# Designing a minibinder for a META domain protein

The target is a META domain protein from Bacteroidales.

Target sequence: MKKMNGMLAMACIAAMIACDSGKRVTAEKLIGRWKIVEVNGKAVKAERAFFKFVKEGNTLRLHGNAGCNLMNTETEFDAKQPSSLSFSEPRVTIMDCPDLETESKILDAFEKVTQVKPGQSEKQLHLADKNGKSMLTLEKAAP

Starting binder sequence: NKRAKYFAKVFKRFPKMGYKDEKSQKLKELAKELESIFNKYESGKLSKEETIKKLEEILKELEEELGDDPDGIILIETVKTMIKELKA

This is the structural model for those sequences.
Amino acid sequence: MKKMNGMLAMACIAAMIACDSGKRVTAEKLIGRWKIVEVNGKAVKAERAFFKFVKEGNTLRLHGNAGCNLMNTETEFDAKQPSSLSFSEPRVTIMDCPDLETESKILDAFEKVTQVKPGQSEKQLHLADKNGKSMLTLEKAAP
Amino acid sequence: NKRAKYFAKVFKRFPKMGYKDEKSQKLKELAKELESIFNKYESGKLSKEETIKKLEEILKELEEELGDDPDGIILIETVKTMIKELKA
């Protein structure tokens, strides 16, 4: 009877570990196209704004639009709880359009990102600062 | 609208790329050349006409070799904007 209890405890621990691993953001989940829907927790309507994460070898690259302007950067990613995610200084075009004020807020928030957290749904992510404050909210877009 | 002061900032970001492939090295080289041309224009060492000519030569090379590359596109659009503002 004591050995049965010990094996049951090991099974429960294994189940708990598997449940916890499902809460972190993996590189596979991050890959793809994401629409930017919130900045500093406030909804934005910037139809052109998106991030696309692309795996190239062992690295993730970001290609996107910050509102008016194209942007590209390198990422550093490590799957953790929460997953770490940071960006090199982006290369950004200097075009003019009506969304420049929103773009400025997106780029300011982007610069503070150090981690990525699950959102309210499987199609949502929060890009957060070092304190865990959501700087940008992303929703999965069609490819 | 005169946004010429921002062009050097765009070009300075390319040598910082972590990518090491042949296309990325070409982009870094061209961005350094573009920064040099811009700095010479700003300091009065190149005329407006000389600057436009040099920019058009690099633009042709970018469009031919790097027109499909995401960072090539950023340089192409930036150089086109710079030429447009110089001609205005």
């Amino acid at each position: 009877m004591k050995k049965m209890n010990g094996m049951l405890a090991m099974a429960c621990i294994a189940a708990m570990i598997a449940c916890d691993s499902g809460k972190r953001v993996t590189a596979e989940k991050l890959i793809g196209r994401w629409k930017i829907v919130e900045v500093n927790g406030k909804a934005v309507k910037a139809e052109r704004a998106f991030f696309k994460f692309v795996k190239e070898g062992n690295t993730l690259r970001l290609h996107g639009n910050a509102g008016c302007n194209l942007m590209n950067t390198e990422t550093e990613f490590d799957a953790k709880q929460p997953s770490s995610l940071s960006f090199s200084e982006p290369r950004v075009t200097i075009m003019d359009c009506p969304d420049l004020e929103t773009e400025s807020k997106i780029l300011d928030a982007f610069e503070k990102v150090t981690q990525v957290k699950p959102g309210q749904s499987e199609k949502q992510l929060h890009l957060a600062d070092k304190n865990g404050k959501s700087m940008l909210t992303l929703e999965k877009a069609a490819p | 609208n005169k946004r010429a002061k921002y062009f050097a900032k765009v070009f300075k970001r390319f040598p910082k790329m972590g990518y090491k492939d042949e296309k990325s090295q070409k982009l870094k080289e061209l961005a350094k050349e573009l920064e040099s041309i811009f700095n010479k224009y700003e300091s009065g060492k190149l005329s407006k006409e000389e600057t436009i000519k040099k920019l058009e030569e690099i633009l042709k090379e970018l469009e031919e070799e790097l027109g499909d590359d995401p960072d090539g596109i950023i340089l192409i659009e930036t150089v086109k904007t710079m030429i447009k503002e110089l001609k205005a």

All structures and binding outcomes described here are computed predictions, and none has been measured.

## 1. Ile74Ala

Q: Ile74, in the binder's fourth helix, rests against target Leu70, Asn72, Arg91 and Thr93. Does the Ile74Ala variant lose affinity for the target?

A: Yes, much of the predicted affinity is lost, and the starting design remains the current lead. The variant cannot be placed reliably on the target. Alanine's single methyl group probably leaves empty a space that isoleucine fills.

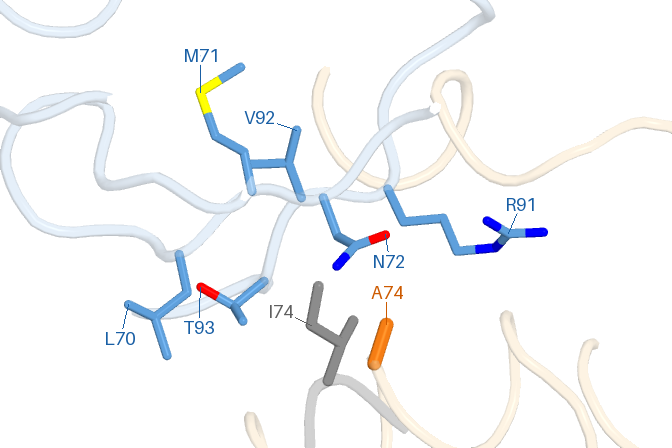
Ile74Ala near target Leu70, Asn72, Arg91 and Thr93, with the old side chain in gray, the new one in orange and target residues in blue. Dashes in these pictures mark polar contacts in a single prediction; some don't hold up in repeat predictions, and the text doesn't count them.

## 2. Gly18Tyr

Q: Gly18, in a binder loop, only grazes target Glu74. What does Gly18Tyr do to the binder's affinity?

A: It lowers predicted affinity sharply, so glycine stays. No dependable bound structure emerges. A large aromatic ring may be hard to accommodate at this point in the loop.

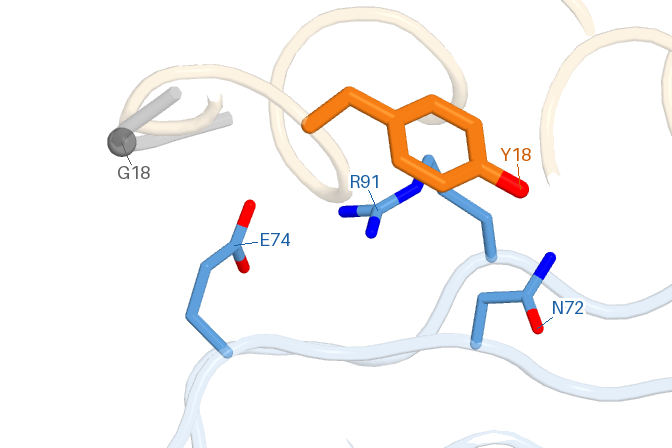
Gly18Tyr, overlaid on the current lead's pose, near target Asn72, Glu74 and Arg91.

## 3. Arg3Val + Arg13Leu

Q: In the binder's first helix, Arg3 hydrogen-bonds to the backbone of target Ile94. Binder Arg13 lies against target Glu89 and Arg91, forming a salt bridge with Glu89 and a hydrogen bond to the target's Pro90 backbone. Does Arg3Val + Arg13Leu disrupt association with the target?

A: Yes, modelled association is severely disrupted, and neither mutation is kept. The binder's placement becomes uncertain. Valine and leucine side chains cannot make arginine's polar bonds, which is a plausible cause, though the two effects cannot be separated.

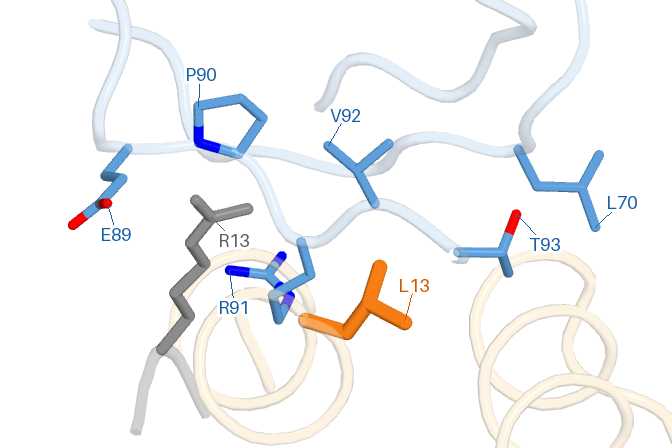
Arg13Leu, overlaid on the current lead's pose, near target Glu89, Pro90 and Arg91.

## 4. Tyr19Glu + Pro70Leu

Q: The binder's loop residue Tyr19 leans on target Arg61 and Glu74 and hydrogen-bonds to target Arg61 and the Thr73 backbone. Binder Pro70, in the fourth helix, touches target His63 while its backbone hydrogen-bonds to target Asn72. What happens to affinity when Tyr19Glu + Pro70Leu is introduced?

A: Computed affinity falls steeply, and the pair is dropped. There is no trustworthy complex to inspect. Losing the aromatic ring, losing proline's rigid shape, or both could be responsible.

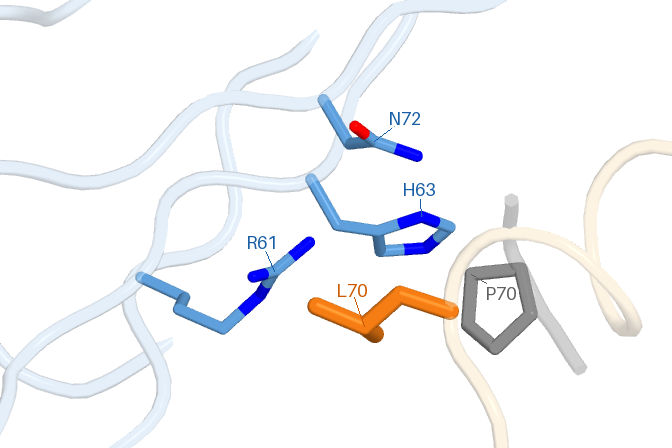
Pro70Leu beside target Arg61, His63 and Asn72.

## 5. Tyr6Met

Q: Tyr6, in the binder's first helix, sits against target Ile94. Is the Tyr6Met variant worse at binding than the current lead?

A: No, it is predicted to bind better, and it becomes the current lead. Binder Met6 touches the same target residue, so the contacts alone do not explain the gain. A flexible, nonpolar methionine may fit around the branched isoleucine more comfortably than a rigid ring does.

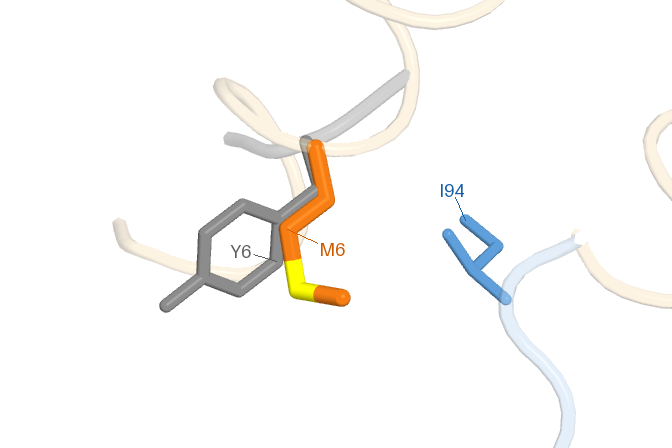
Tyr6Met next to target Ile94.

## 6. Arg3Trp + Gly18Tyr

Q: Binder Arg3 hydrogen-bonds from the first helix to the target's Ile94 backbone, and binder Gly18 brushes target Glu74 from the loop. Does the Arg3Trp + Gly18Tyr variant lose affinity?

A: Yes, the predicted loss is large, and the current lead stands. Binder Trp3 makes no lasting contact with the target. Binder Tyr18 and Met17 now rest on target Glu74, and binder Glu77 reaches target Met95. The missing backbone bond may contribute, but Gly18Tyr does badly alone in variant 2 and could be enough to explain the result.

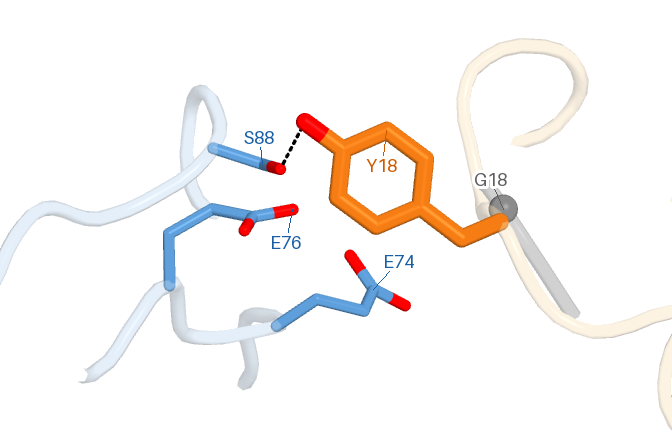
Gly18Tyr with target Glu74, Glu76 and Ser88.

## 7. Thr81Gly

Q: Thr81, in the binder's fourth helix, has only glancing contact with target Ile94 and Met95. Does Thr81Gly disrupt association?

A: Yes, association is predicted to be badly disrupted, so threonine is retained. The variant has no clear docking position, and the slight original contacts do not account for so large an effect. Glycine tends to destabilize helices and may loosen the one carrying binder Asp71 and Ile74.

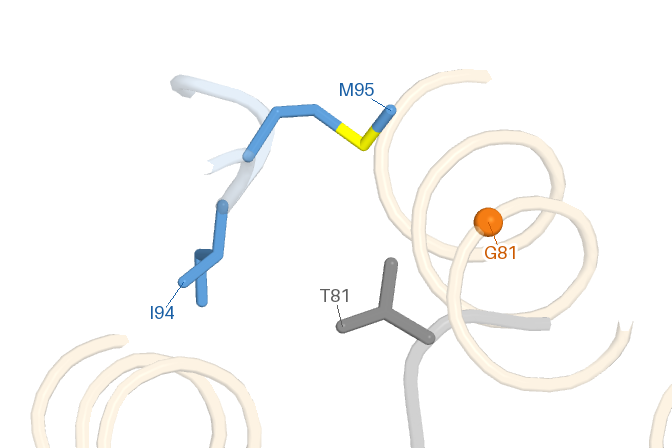
Thr81Gly near target Ile94 and Met95.

## 8. Phe7His + Tyr19Trp

Q: Phe7, in the binder's first helix, presses on target Ile94. In the loop, binder Tyr19 touches and hydrogen-bonds to target Arg61 and Glu74. What happens to affinity when Phe7His + Tyr19Trp is introduced?

A: Predicted affinity falls a long way, and both mutations are discarded. No reliable binding arrangement appears. Histidine may be too polar for the target's isoleucine, and tryptophan is bulkier than tyrosine and lacks its hydroxyl. Either change could be at fault.

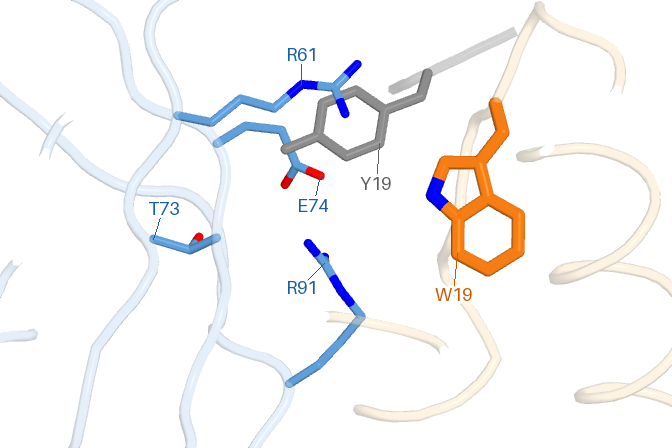
Tyr19Trp, overlaid on the current lead's pose, near target Arg61, Thr73, Glu74 and Arg91.

## 9. Val10Gln

Q: Val10, in the binder's first helix, just reaches target Val92 and Ile94. What does Val10Gln do to the binder's affinity?

A: It lowers computed affinity greatly, and the current lead is unchanged. Binder Gln10 hydrogen-bonds to the target's Val92 backbone and lies against Ile94, while binder Glu77 meets target Thr93. However, binder Arg13 loses its packing against target Glu89 and its bond to the Pro90 backbone, and binder Met17 leaves target Arg91. The new bond seems to cost more nearby than it earns.

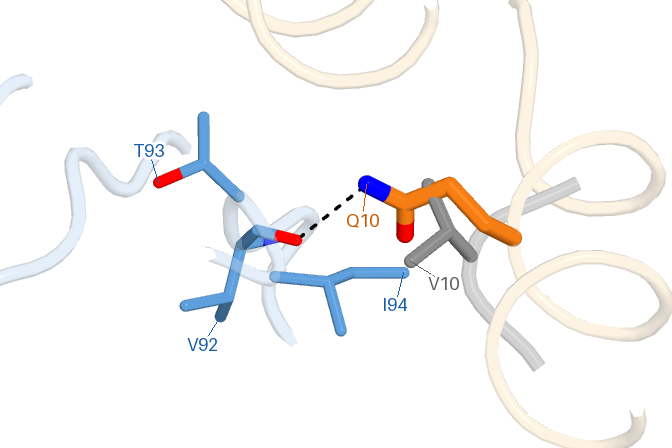
Val10Gln beside target Val92, Thr93 and Ile94.

## 10. Asp71Pro

Q: Asp71, in the binder's fourth helix, nestles against target Asn72 and Arg91, with a hydrogen bond to the first and a salt bridge to the second. Is the Asp71Pro variant worse at binding than the current lead?

A: Yes, it is predicted to be far worse, and aspartate stays. The bound structure is uncertain. Proline can make neither polar interaction, and a second proline directly after binder Pro70 may also distort the helix.

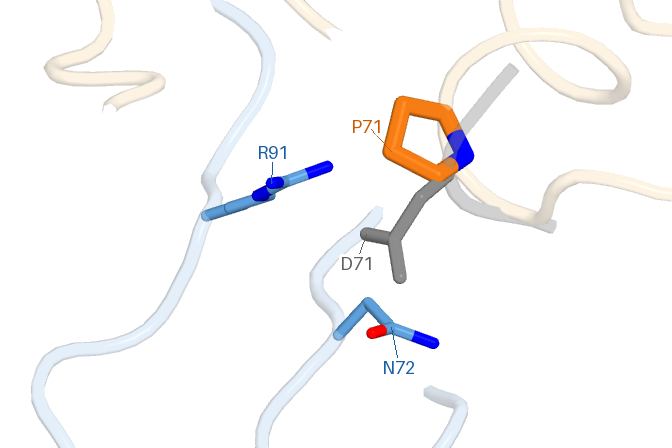
Asp71Pro with target Asn72 and Arg91.

## 11. Tyr19Lys

Q: The binder's loop residue Tyr19 lies against target Arg61 and Glu74 and hydrogen-bonds to both. Does the Tyr19Lys variant lose affinity?

A: Yes, it loses predicted affinity and is set aside. Binder Lys19 trades those contacts for a salt bridge with target Glu56. Binder Asp71 gains a salt bridge with target Arg61 but also comes close to target Glu74, another negative charge. The new ion pairs apparently fail to offset that repulsion and the loss of tyrosine's contacts.

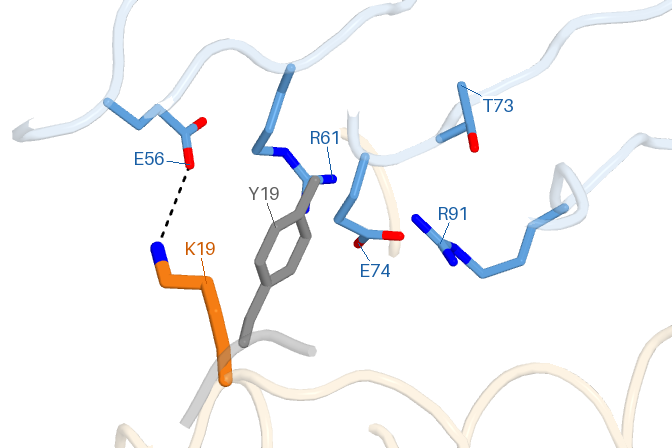
Tyr19Lys among target Glu56, Arg61 and Glu74.

## 12. Gly18Pro

Q: Gly18, in the binder's loop, makes only faint contact with target Glu74. What does Gly18Pro do to the binder's affinity?

A: It raises predicted affinity, so Gly18Pro joins Tyr6Met in the current lead. Binder Pro18 settles against target Glu74. Tyrosine makes that contact too in variant 6, so the contact is unlikely to be the whole reason. Proline's compact ring may also hold the loop in a shape suited to binding.

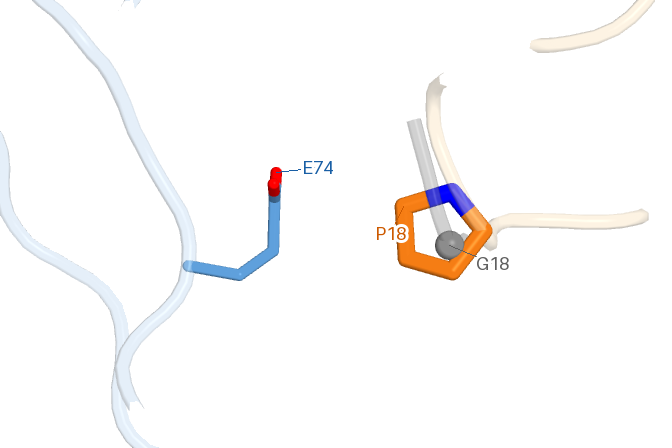
Gly18Pro next to target Glu74.

## 13. Val10Gln

Q: With Pro18 now in the binder, its first-helix Val10 still only skims target Val92 and Ile94. Does Val10Gln disrupt association in this setting?

A: Yes, modelled association is weakened, and the variant is not kept. Binder Gln10 again bonds to the target's Val92 backbone and touches Ile94. Binder Glu77 meets target Thr93, and the salt bridge to target Glu89 passes from binder Lys16 to binder Lys9. As in variant 9, the longer side chain seems to unsettle the contacts around target Glu89.

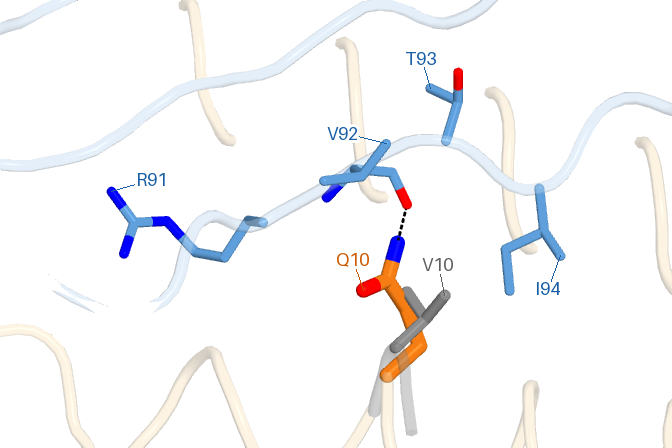
Val10Gln near target Arg91, Val92, Thr93 and Ile94.

## 14. Val10Gln + Thr78Ile

Q: Binder Val10 lightly touches target Val92 and Ile94 from the first helix, and binder Thr78 grazes target Thr93 from the fourth. What happens to affinity when Val10Gln + Thr78Ile is introduced?

A: Predicted affinity rises, and both mutations enter the current lead. Binder Gln10 lies against target Arg91, Val92 and Ile94 and bonds to the Val92 backbone, while binder Ile78 covers target Thr93 and Ile94. Binder Ile74 and Glu77 gain contact with target Val92 and Thr93, respectively. In exchange, binder Arg13 loses its salt bridge to target Glu89 and its packing against Arg91, and binder Asp71 nears the like charge of target Glu74.

Only Thr78Ile separates this variant from variant 13, so it earns the credit when Gln10 is present, probably through added nonpolar packing. Its effect without Gln10 is untested.

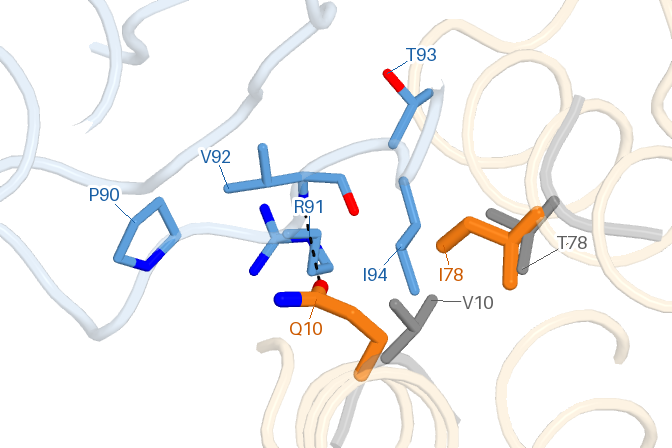
Val10Gln + Thr78Ile along target Pro90, Arg91, Val92, Thr93 and Ile94.

## 15. Ile74Val

Q: Ile74, in the binder's fourth helix, now contacts target Leu70, Met71, Asn72, Arg91, Val92 and Thr93. Is the Ile74Val variant worse at binding than the current lead?

A: No, their predicted binding is comparable, and the current lead keeps isoleucine. Binder Val74 still touches target Arg91, Val92 and Thr93 but no longer reaches the target strand from Leu70 to Asn72. A shorter branched, nonpolar side chain appears sufficient in this design.

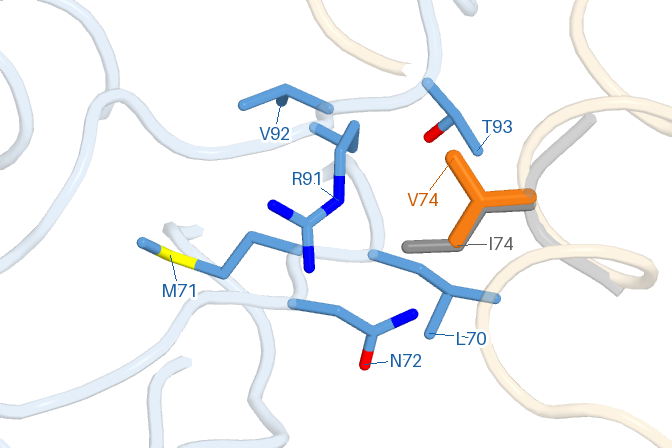
Ile74Val with target Leu70, Met71, Asn72, Arg91, Val92 and Thr93.

## 16. Met6Gly + Ile74Lys

Q: Met6, in the binder's first helix, rests on target Ile94. Binder Ile74, in the fourth, spans target Leu70 to Asn72 and Arg91 to Thr93. Does the Met6Gly + Ile74Lys variant lose affinity?

A: Yes, a heavy loss is predicted, and neither mutation is carried forward. The complex cannot be modelled with confidence. Glycine removes a packing side chain, while lysine would bring a positive charge into a snug site beside target Arg91. Both are plausible causes.

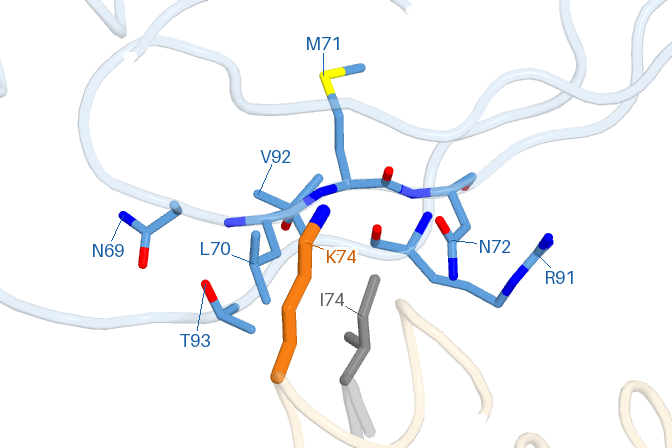
Ile74Lys, overlaid on the current lead's pose, near target Leu70, Asn72, Arg91 and Thr93.

## 17. Arg13Lys

Q: Arg13, in the binder's first helix, lies against target Glu89 and Pro90 and hydrogen-bonds to the latter's backbone. What does Arg13Lys do to the binder's affinity?

A: It lowers predicted affinity sharply, so arginine stays. Binder Lys13 keeps the backbone bond, touches target Glu89 and Arg91, and forms a salt bridge with Glu89. Those contacts do not explain the drop. Elsewhere, binder Pro18 parts from target Glu74 and binder Ile74 from target Val92, which may mean the whole binder sits differently.

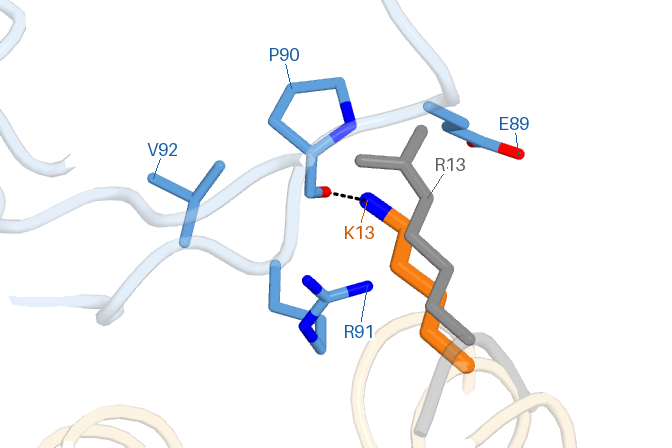
Arg13Lys beside target Glu89, Pro90, Arg91 and Val92.

## The best design and what this target wants

The best design is variant 14, which carries Tyr6Met + Val10Gln + Gly18Pro + Thr78Ile. It is predicted to bind far better than the starting design, and its interface is modelled with confidence.

Final binder sequence: NKRAKMFAKQFKRFPKMPYKDEKSQKLKELAKELESIFNKYESGKLSKEETIKKLEEILKELEEELGDDPDGIILIEIVKTMIKELKA

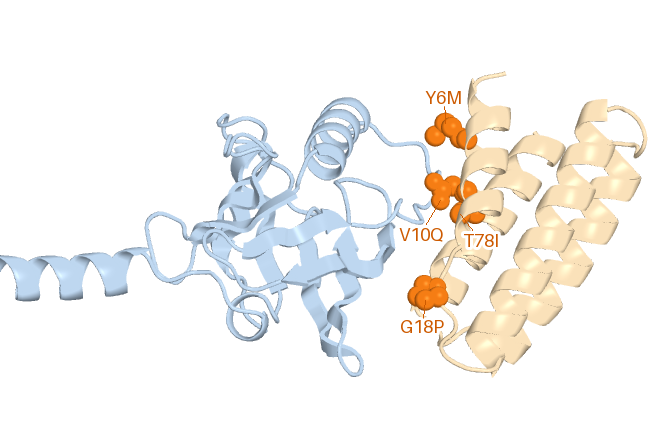
The whole final complex, with the target in pale blue, the binder in pale orange and the side chains that differ from the start as orange spheres.

The predictions favor a binder whose first and fourth helices hold the target loop from Glu89 to Met95. Around target Thr93 and Ile94, they favor nonpolar binder side chains: Met6, Phe7 and Ile78. Binder position 74 does best with isoleucine or valine, while alanine and a pair containing lysine fare very poorly.

Polar contacts surround this packing. Binder Arg3, Gln10 and Arg13 hydrogen-bond to the target loop's backbone, although Gln10 is favored only alongside Ile78, and lysine is no substitute for Arg13. Binder Lys16 pairs with target Glu89, and the acidic binder Asp71 engages target Arg61, Asn72 and Arg91. In the binder's loop, the predictions favor proline at position 18. They also prefer tyrosine to lysine at 19, though Tyr19 is not among the final design's contacts.

The predictions argue against tyrosine at binder position 18, proline at 71 and glycine at 81. They also caution against judging a mutation by a new hydrogen bond or salt bridge alone, since several variants gain one, give up other contacts and are expected to bind more weakly.